# An antibody Fv on the strands of beta-2-microglobulin

One exposed aspartate on Xenopus laevis beta-2-microglobulin draws hydrogen bonds from both chains of the starting antibody. Nearby, the heavy-chain loops lie across a sheet rich in tyrosines. Every structure and change in binding described here is a computational prediction, and none is measured.

Target sequence: ESNISPPVVKVYTAEPVDFGKTNEVICYVYNYHPPRLEMRLEKNGVEIPDCKQTDPSFQHNWKYYTTKSTHVHIDKGDKVECVVSHNGNPSKKYRLDIF

Starting design: VH: QVQLVQSGAEVKKPGASVKVSCKASGYRFRVYEMNWMRQAPGQGLEWMGWILPLLGLETYADKFQGRVTFTLDTSISTAYMELSRLRSDDTAVYYCARKDILTSHNDLDYWGQGTLVTVSS VL: DVVMTQSPLSLPVTLGQPASISCRSSQSLLSYNGNNLLHWYLQKPGQSPQLLIYLASNRYSGVPDRFSGSGSGTDFTLKISRVEAEDVGVYYCMQTGHGPPTFGQGTKLEIK

In silico complex, binder last:
Amino acid sequence: ESNISPPVVKVYTAEPVDFGKTNEVICYVYNYHPPRLEMRLEKNGVEIPDCKQTDPSFQHNWKYYTTKSTHVHIDKGDKVECVVSHNGNPSKKYRLDIF
Amino acid sequence: QVQLVQSGAEVKKPGASVKVSCKASGYRFRVYEMNWMRQAPGQGLEWMGWILPLLGLETYADKFQGRVTFTLDTSISTAYMELSRLRSDDTAVYYCARKDILTSHNDLDYWGQGTLVTVSS
Amino acid sequence: DVVMTQSPLSLPVTLGQPASISCRSSQSLLSYNGNNLLHWYLQKPGQSPQLLIYLASNRYSGVPDRFSGSGSGTDFTLKISRVEAEDVGVYYCMQTGHGPPTFGQGTKLEIK
Repeated sequence: ESNISPPVVKVYTAEPVDFGKTNEVICYVYNYHPPRLEMRLEKNGVEIPDCKQTDPSFQHNWKYYTTKSTHVHIDKGDKVECVVSHNGNPSKKYRLDIF
Repeated sequence: QVQLVQSGAEVKKPGASVKVSCKASGYRFRVYEMNWMRQAPGQGLEWMGWILPLLGLETYADKFQGRVTFTLDTSISTAYMELSRLRSDDTAVYYCARKDILTSHNDLDYWGQGTLVTVSS
Repeated sequence: DVVMTQSPLSLPVTLGQPASISCRSSQSLLSYNGNNLLHWYLQKPGQSPQLLIYLASNRYSGVPDRFSGSGSGTDFTLKISRVEAEDVGVYYCMQTGHGPPTFGQGTKLEIK
């Protein structure tokens, strides 16, 4: 009986990208309901282990937000993605824009 | 050290607008929500909304929707709150406070010193 | 909006004695993952609020261990084991379990 709201996913770094350096990559997932959600961060198609993930929390309007973040060494040409599956649906990939 | 320094007290007439600044230092401005609260004299705290520098997202409490605007100047790590069409019952101390989006704490762990806005006829 | 009800609203306490403040919410503050999204603040005279307890029971960094929080769901308590002069001010609970965040009406603690 709940209304389904698909997540909005944004992928960022805490600081401007500086190639050859470690940065904190943040996947911010919000505006979703129900709170059933799986997510992972990948670098070049490989899951980054031991990321920090927040509990799903109400943000506003009875919809949830969650963040997943980690420190990642980013070189030119790297592909960093957040992979999200909401409510048992097939996952989708969201890419950090690196230039 | 973390600092949130707000602009000085203001006296306004009904119908005017006020813009309060909140300058942040000592932490990563982009990854904290900037929340705004107010406290009328002798009364409790009321949440007005937040803005998130990282995403440019903003949310306003229903009571203030249409009268309040949050903006940022990221070059100087400063958040602004503008409240328009002021009424005498908008007289309050206005606070900014930060929330870390990367933890599950959900608390407001550091607050600005407050800005008194007085609206008098 | 979730209504937060504090009691008492005024709390005169003898220096060195314990104090207890209650906060009740109109809805459960238990999150999906089992955290109680309830926080306690102290606003000392002439100052902005300062965080004391987050997630019902965790002391914020630098807060003396005479402060403790407990409770779950809808009923929460802040305790001060031995009140000191610096504890004077207004105590607020705040919930973040439901939008919008809301505060209790405050409990003014005074030394009698």

Numbering is sequential along each chain and follows no antibody scheme. Each mutant is made from the running best and compared with it.

## Heavy-chain CDR3 and light-chain CDR1

The first mutant combines heavy-chain Asn106 to Leu with light-chain Gln27 to Leu. Asn106 hydrogen-bonds to target Ser57 and Tyr65, while Gln27 has no lasting contact. With both replacements present, the binder's hold is predicted to loosen. Neither leucine settles against the target, so the lost hydrogen bonds are a plausible cause, though the two effects cannot be separated. The starting design remains the running best.

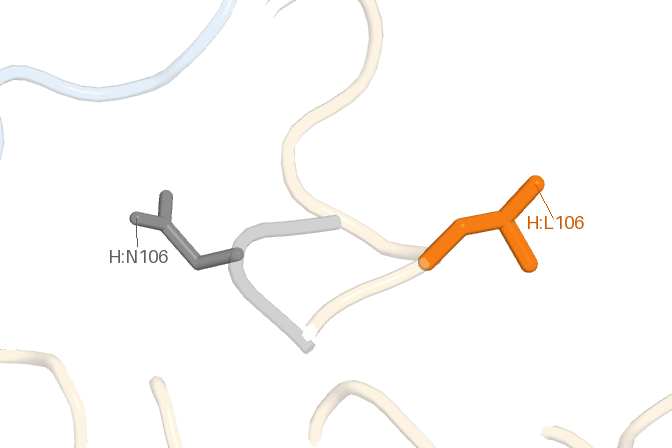
Heavy-chain Asn106 to Leu, with the old binder laid onto the new pose, shows the old side chain in gray and the new in orange; target residues, blue in close-ups, are too distant to appear. Dashes in these pictures mark polar contacts in a single prediction; the text goes by what most predictions agree on, which may be fewer bonds.

Next, heavy-chain Ser104 to Asn accompanies light-chain Tyr32 to Phe. Ser104 touches target Asp55 and bonds to its backbone, and Tyr32 rests on target Pro35 and Pro56. Bearing these replacements, the binder is modelled to bind more strongly, and it becomes the running best. Asn104 keeps the backbone bond, adds one to the Asp55 side chain and reaches target Thr54. Phe32 retains both prolines, while light-chain Asn35 loses its bond to Asp55. The longer reach of the amide may explain the gain, but this pair alone cannot establish that.

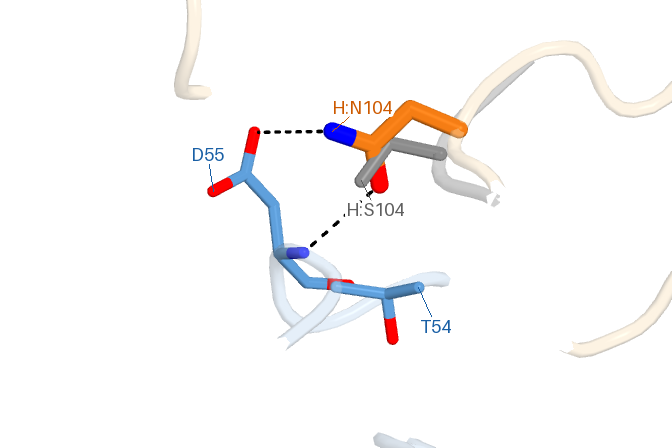
Heavy-chain Ser104 to Asn is shown beside target Thr54 and Asp55.

## Heavy-chain CDR1 and CDR2

Heavy-chain Arg30 to Tyr comes with heavy-chain Thr59 to His. Arg30 hydrogen-bonds to target Tyr12 and Thr13 and lies along Ala14, Glu15 and Pro16; Thr59 touches target His60. The pair is expected to lower affinity slightly and is dropped. Tyr30 bonds to Ala14 and Glu15 but gives up Tyr12, Thr13 and Pro16, while His59 still meets His60. The new bonds may only partly repay the lost coverage.

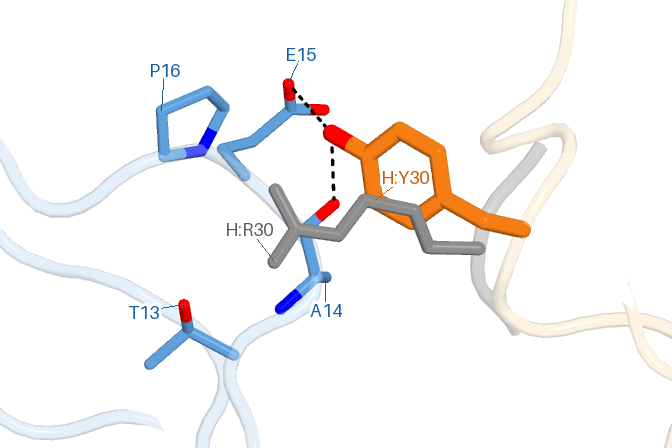
Heavy-chain Arg30 to Tyr is shown along target Thr13, Ala14, Glu15 and Pro16.

Heavy-chain Val31 to Leu lengthens a side chain that sits against target Ala14 and Ile26. Here the prediction is lower affinity, so valine stays. Leu31 touches Ala14 but not Ile26, and neighbouring heavy-chain Arg28 and Arg30 no longer pack against Ala14. The larger group probably shifts the loop out of its close fit.

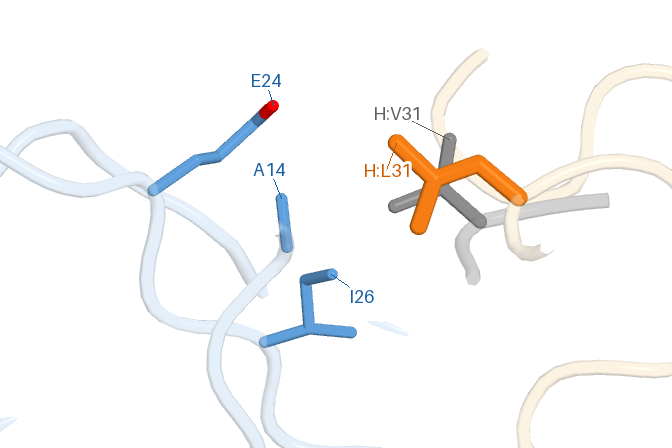
Heavy-chain Val31 to Leu is shown with target Ala14, Glu24 and Ile26.

Heavy-chain Leu55 to Met changes a CDR2 residue nestled among target Lys10, Tyr12 and Tyr28. Following this replacement, the binder is predicted to bind more weakly, and leucine is retained. Methionine keeps the tyrosines but loses Lys10, which suggests that a branched side chain fills this patch better.

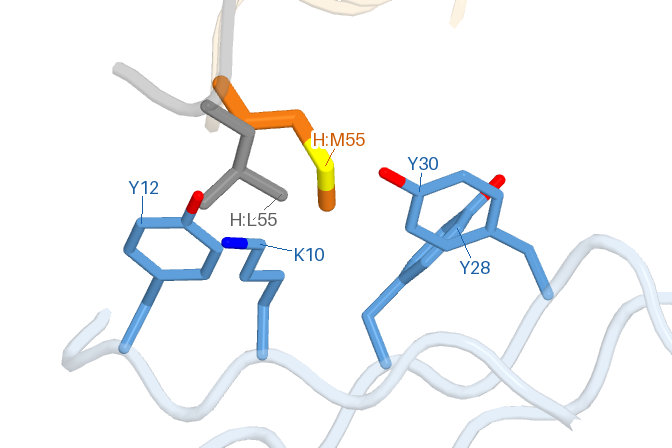
Heavy-chain Leu55 to Met is shown among target Lys10, Tyr12, Tyr28 and Tyr30.

Back in CDR1, the binder is altered by heavy-chain Arg28 to Lys and Arg30 to Tyr. Arg28 touches target Ala14 and forms a salt bridge with Glu24, while Arg30 follows the target from Tyr12 to Pro16. The computed grip loosens, and both arginines stay. Lys28 pairs with target Glu15 instead, Tyr30 bonds to the backbone of Ala14 and Glu15, and heavy-chain Val31 loses its packing. Keeping a positive charge at position 28 seems insufficient to seat the loop in this combination.

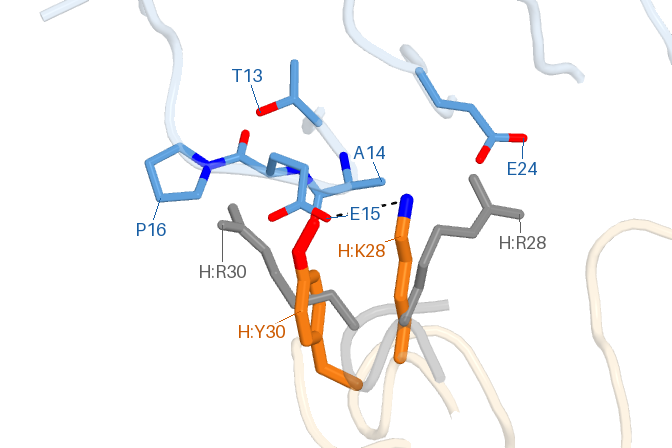
Heavy-chain Arg28 to Lys and Arg30 to Tyr are shown with target Thr13 through Pro16 and Glu24.

## Around target Asp55 and Thr67

Light-chain Asn33 to Ser shortens a residue that touches and hydrogen-bonds to target Asp55. Provided serine is present, the hold is predicted to tighten slightly, and this mutant becomes the running best. Ser33 bonds to Asp55 through both its backbone and its side chain. The smaller residue may let the loop approach the aspartate more closely.

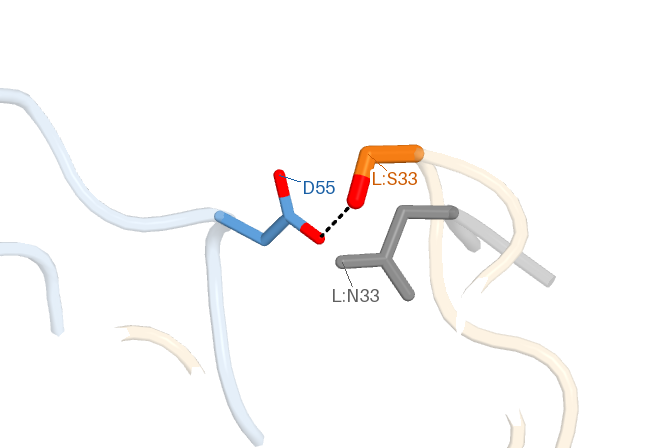
Light-chain Asn33 to Ser is shown beside target Asp55.

Heavy-chain Ile101 to Leu and Leu102 to Gln change CDR3 together. Ile101 contacts target Tyr28 and Thr67, and Leu102 contacts target Ile26 and Ser69; their backbones bond to Thr67 and Lys52, respectively. Bearing both, the binder is expected to bind less strongly, so neither is kept. The backbone bonds survive, Leu101 shifts its packing from Thr67 to target Tyr65, and Gln102 bonds to target Glu24 and Ser69. Heavy-chain Arg28, however, trades its Glu24 salt bridge for one with Glu15. A polar group must shed water to sit against Ile26, and the new bonds may not cover that cost.

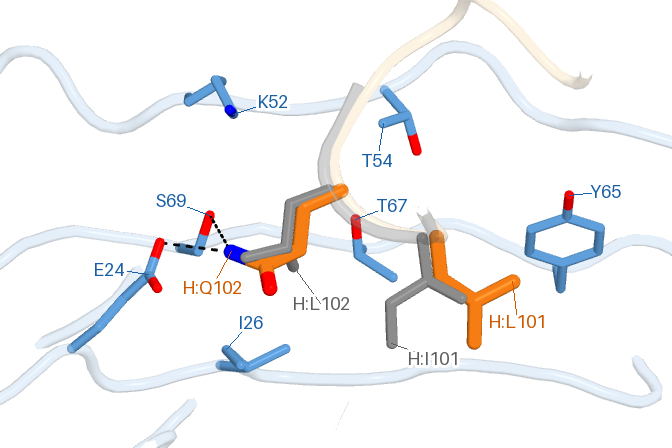
Heavy-chain Ile101 to Leu and Leu102 to Gln are shown with target Glu24, Ile26, Lys52, Tyr65, Thr67 and Ser69.

## The tyrosine patch and the light-chain rim

Heavy-chain Leu52 to Arg puts a charge where leucine leans on target Tyr28. This replacement is expected to leave affinity about intact and is not carried forward. Arg52 lies against and hydrogen-bonds to target Tyr28 and Tyr65, while heavy-chain Arg30 loses some contacts. The gains and losses may cancel.

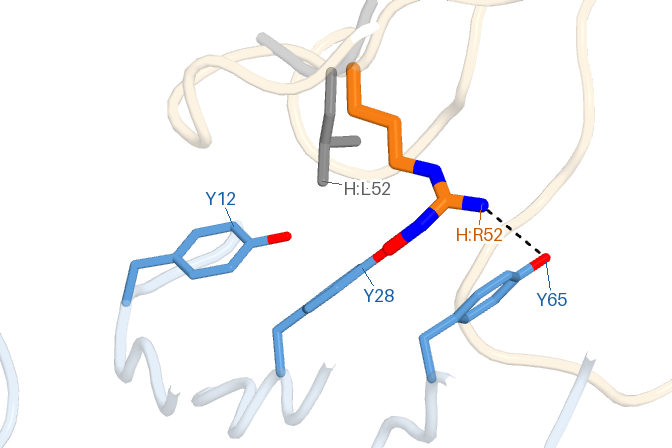
Heavy-chain Leu52 to Arg is shown with target Tyr12, Tyr28 and Tyr65.

Heavy-chain Leu52 to Trp brings a large ring system to the same Tyr28 contact. The modelled effect is lower affinity, leaving the running best unchanged. Trp52 keeps Tyr28, reaches target Thr67 and bonds to target Tyr12, but heavy-chain Leu55 loses Tyr12. Rigid bulk probably disturbs its neighbours in a way that flexible arginine can avoid.

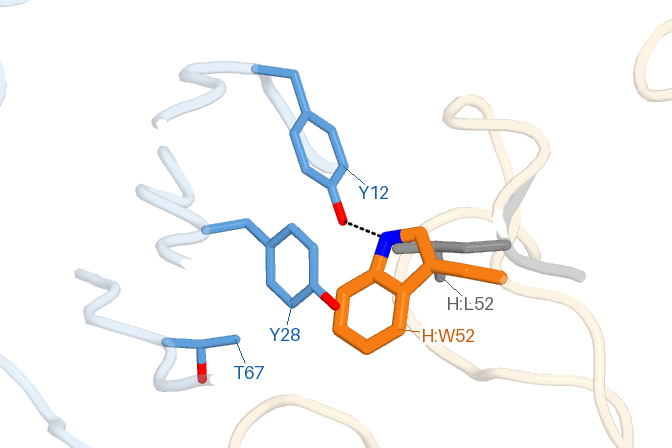
Heavy-chain Leu52 to Trp is shown with target Tyr12, Tyr28 and Thr67.

Light-chain Ser31 to Asp replaces a hydroxyl that bonds to target Asp55. Following the change, predicted binding is about as strong as before, and serine stays. Asp31 now places a negative charge close to Asp55. Like charges normally repel, and the contacts do not explain why no clear penalty appears.

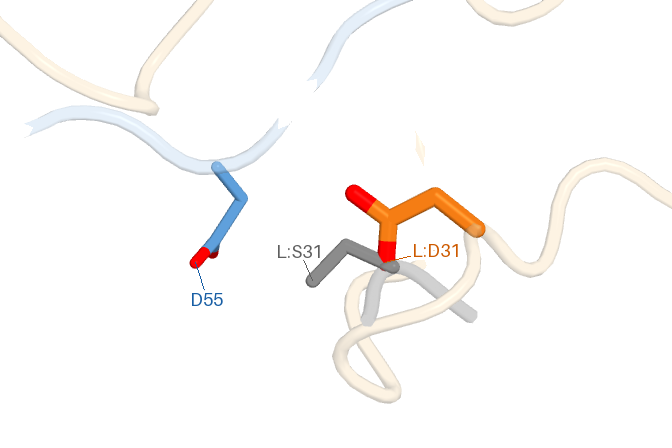
Light-chain Ser31 to Asp is shown beside target Asp55.

The binder is next altered by heavy-chain Leu55 to Ile and Leu57 to Ile. Leu55 covers target Lys10, Tyr12 and Tyr28, and Leu57 covers Tyr28 and Tyr30. The computed grip stays much as it was, and the leucines are retained. Ile55 keeps its partners and adds Tyr30, while Ile57 touches only Tyr30. Between them they cover the same target residues, which probably explains the tolerance.

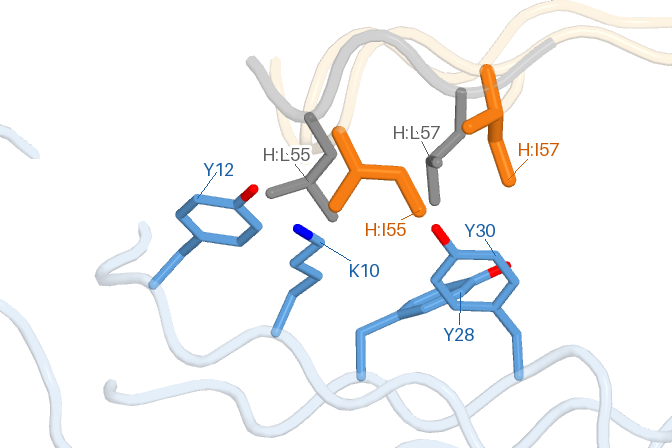
Heavy-chain Leu55 to Ile and Leu57 to Ile are shown over target Lys10, Tyr12, Tyr28 and Tyr30.

Heavy-chain Ile101 to Pro changes the CDR3 residue resting on target Tyr28 and Thr67. With proline present, the hold is predicted to loosen, so isoleucine stays. The backbone bond to Thr67 persists, but the side-chain packing disappears. That loss, perhaps with proline's constraint on the loop, is the likely cost.

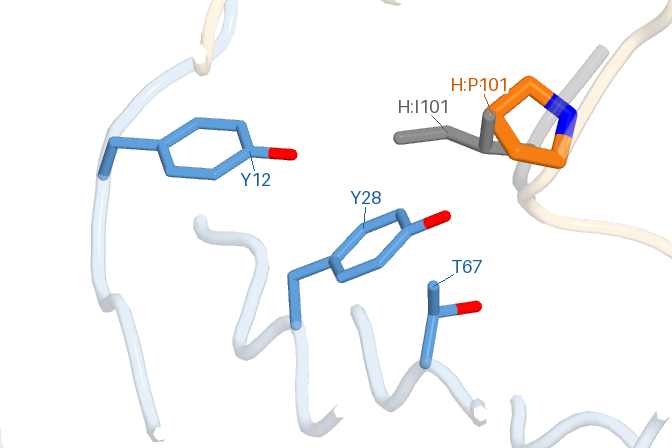
Heavy-chain Ile101 to Pro is shown with target Tyr12, Tyr28 and Thr67.

Heavy-chain Leu52 to Val shortens the CDR2 side chain against target Tyr28. Bearing valine, the binder is modelled to bind slightly more strongly and becomes the running best. Val52 still touches Tyr28, no new contact appears, and heavy-chain Ile101 stops packing against target Thr67. The contacts do not explain the gain, though a compact residue may fit with less strain.

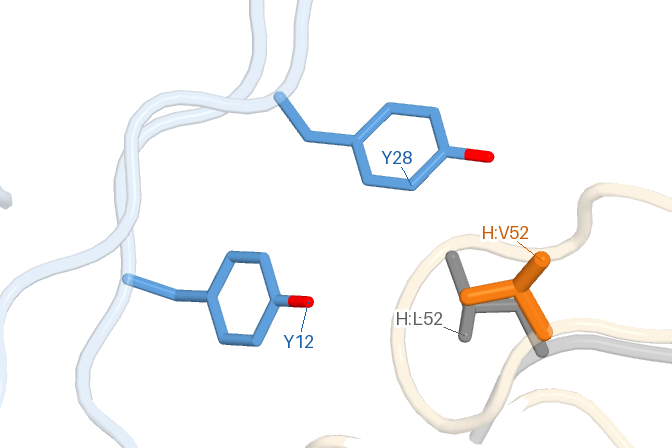
Heavy-chain Leu52 to Val is shown with target Tyr12 and Tyr28.

## From target Lys52 to Pro56

Heavy-chain Asn106 to Arg changes a residue that now only grazes target Ser57 and Tyr65. This replacement is expected to lower affinity greatly and is dropped. Arg106 lies near target Lys52, and heavy-chain Asn104 loses its packing against target Thr54 and Asp55. Repulsion between the positive charges may unsettle CDR3.

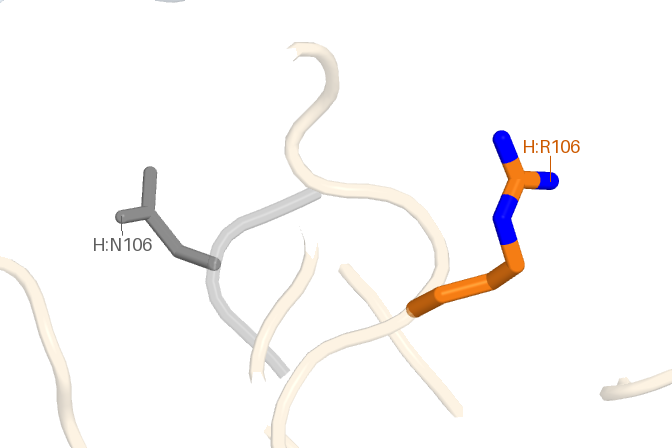
Heavy-chain Asn106 to Arg is shown with the old binder laid onto the new pose and no target residue near enough to draw.

Heavy-chain Leu102 to Phe enlarges the side chain lying on target Ile26 and Ser69. Here the prediction is a large fall in affinity, and leucine stays. Phe102 keeps Ile26 and makes a backbone bond to target Lys52 but loses Ser69, while heavy-chain Arg28 and Arg30 lose target Ala14. The ring may be too bulky to fit without displacing CDR1.

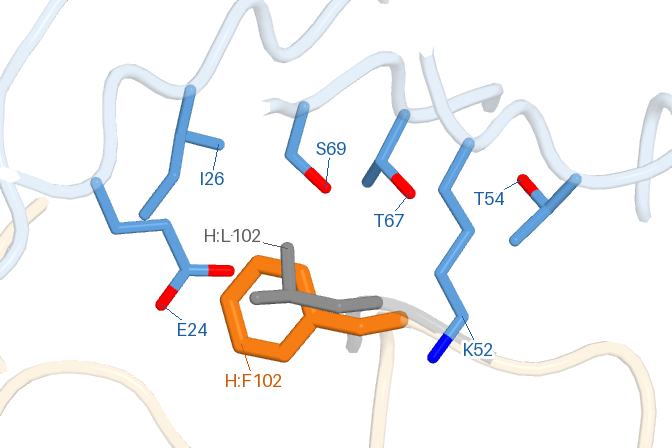
Heavy-chain Leu102 to Phe is shown among target Glu24, Ile26, Lys52, Thr54, Thr67 and Ser69.

Light-chain Phe32 to Tyr restores the original hydroxyl to a ring that now touches target Pro35, Asp55, Pro56 and Tyr64. Following this reversal, the binder is predicted to bind about as strongly as before, and phenylalanine stays. Tyr32 retains only Pro56, yet either ring appears to serve. This points to heavy-chain Asn104 as the likelier source of the earlier paired gain, although the background has since changed.

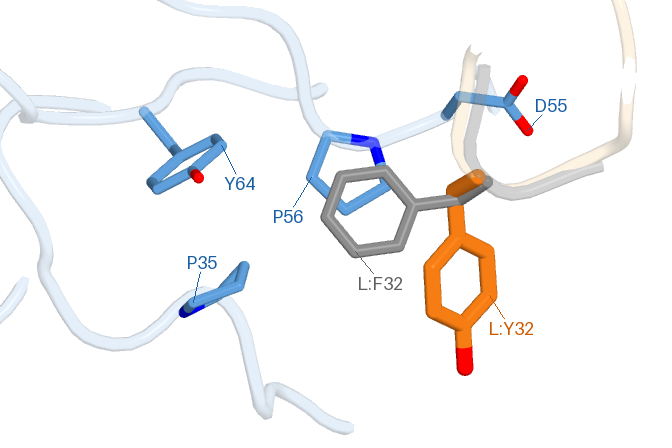
Light-chain Phe32 to Tyr is shown with target Pro35, Asp55, Pro56 and Tyr64.

## The whole interface

The overall best design carries heavy-chain Leu52 to Val and Ser104 to Asn, with light-chain Tyr32 to Phe and Asn33 to Ser. Its predicted binding is far better than that of the starting design, and its interface is modelled with confidence.

Final design: VH: QVQLVQSGAEVKKPGASVKVSCKASGYRFRVYEMNWMRQAPGQGLEWMGWIVPLLGLETYADKFQGRVTFTLDTSISTAYMELSRLRSDDTAVYYCARKDILTNHNDLDYWGQGTLVTVSS VL: DVVMTQSPLSLPVTLGQPASISCRSSQSLLSFSGNNLLHWYLQKPGQSPQLLIYLASNRYSGVPDRFSGSGSGTDFTLKISRVEAEDVGVYYCMQTGHGPPTFGQGTKLEIK

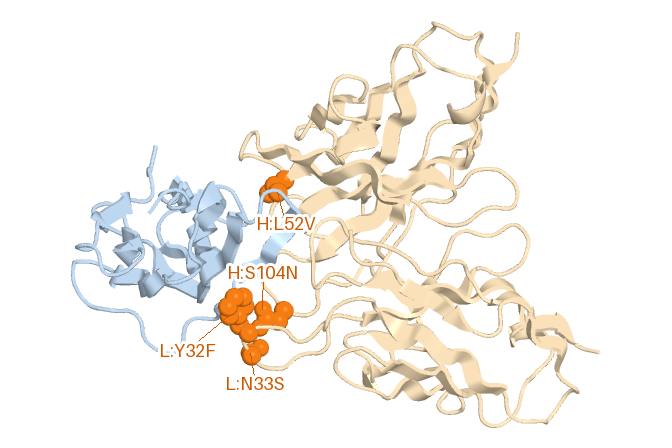
The final complex shows the target in pale blue and the binder in pale orange, with side chains that differ from the start as orange spheres.

Around target Asp55, the predictions favor neutral hydrogen-bonding residues: asparagine at heavy-chain 104 and serine at light-chain 33, beside an aromatic ring at light-chain 32. Over target Tyr12, Ile26, Tyr28 and Tyr30, they favor branched aliphatic side chains: valine at heavy-chain 52, leucine or isoleucine at 55 and 57, isoleucine at 101 and leucine at 102. Near target Ala14 and Glu24, they favor keeping heavy-chain Arg28, Arg30 and Val31.

They weigh most heavily against phenylalanine at heavy-chain 102 and arginine at heavy-chain 106, near target Lys52. They also disfavor leucine at heavy-chain 31, tryptophan at 52, methionine at 55 and proline at 101. On this surface, a side chain that fits and leaves its neighbours in place tends to fare better in the predictions than a bulkier one.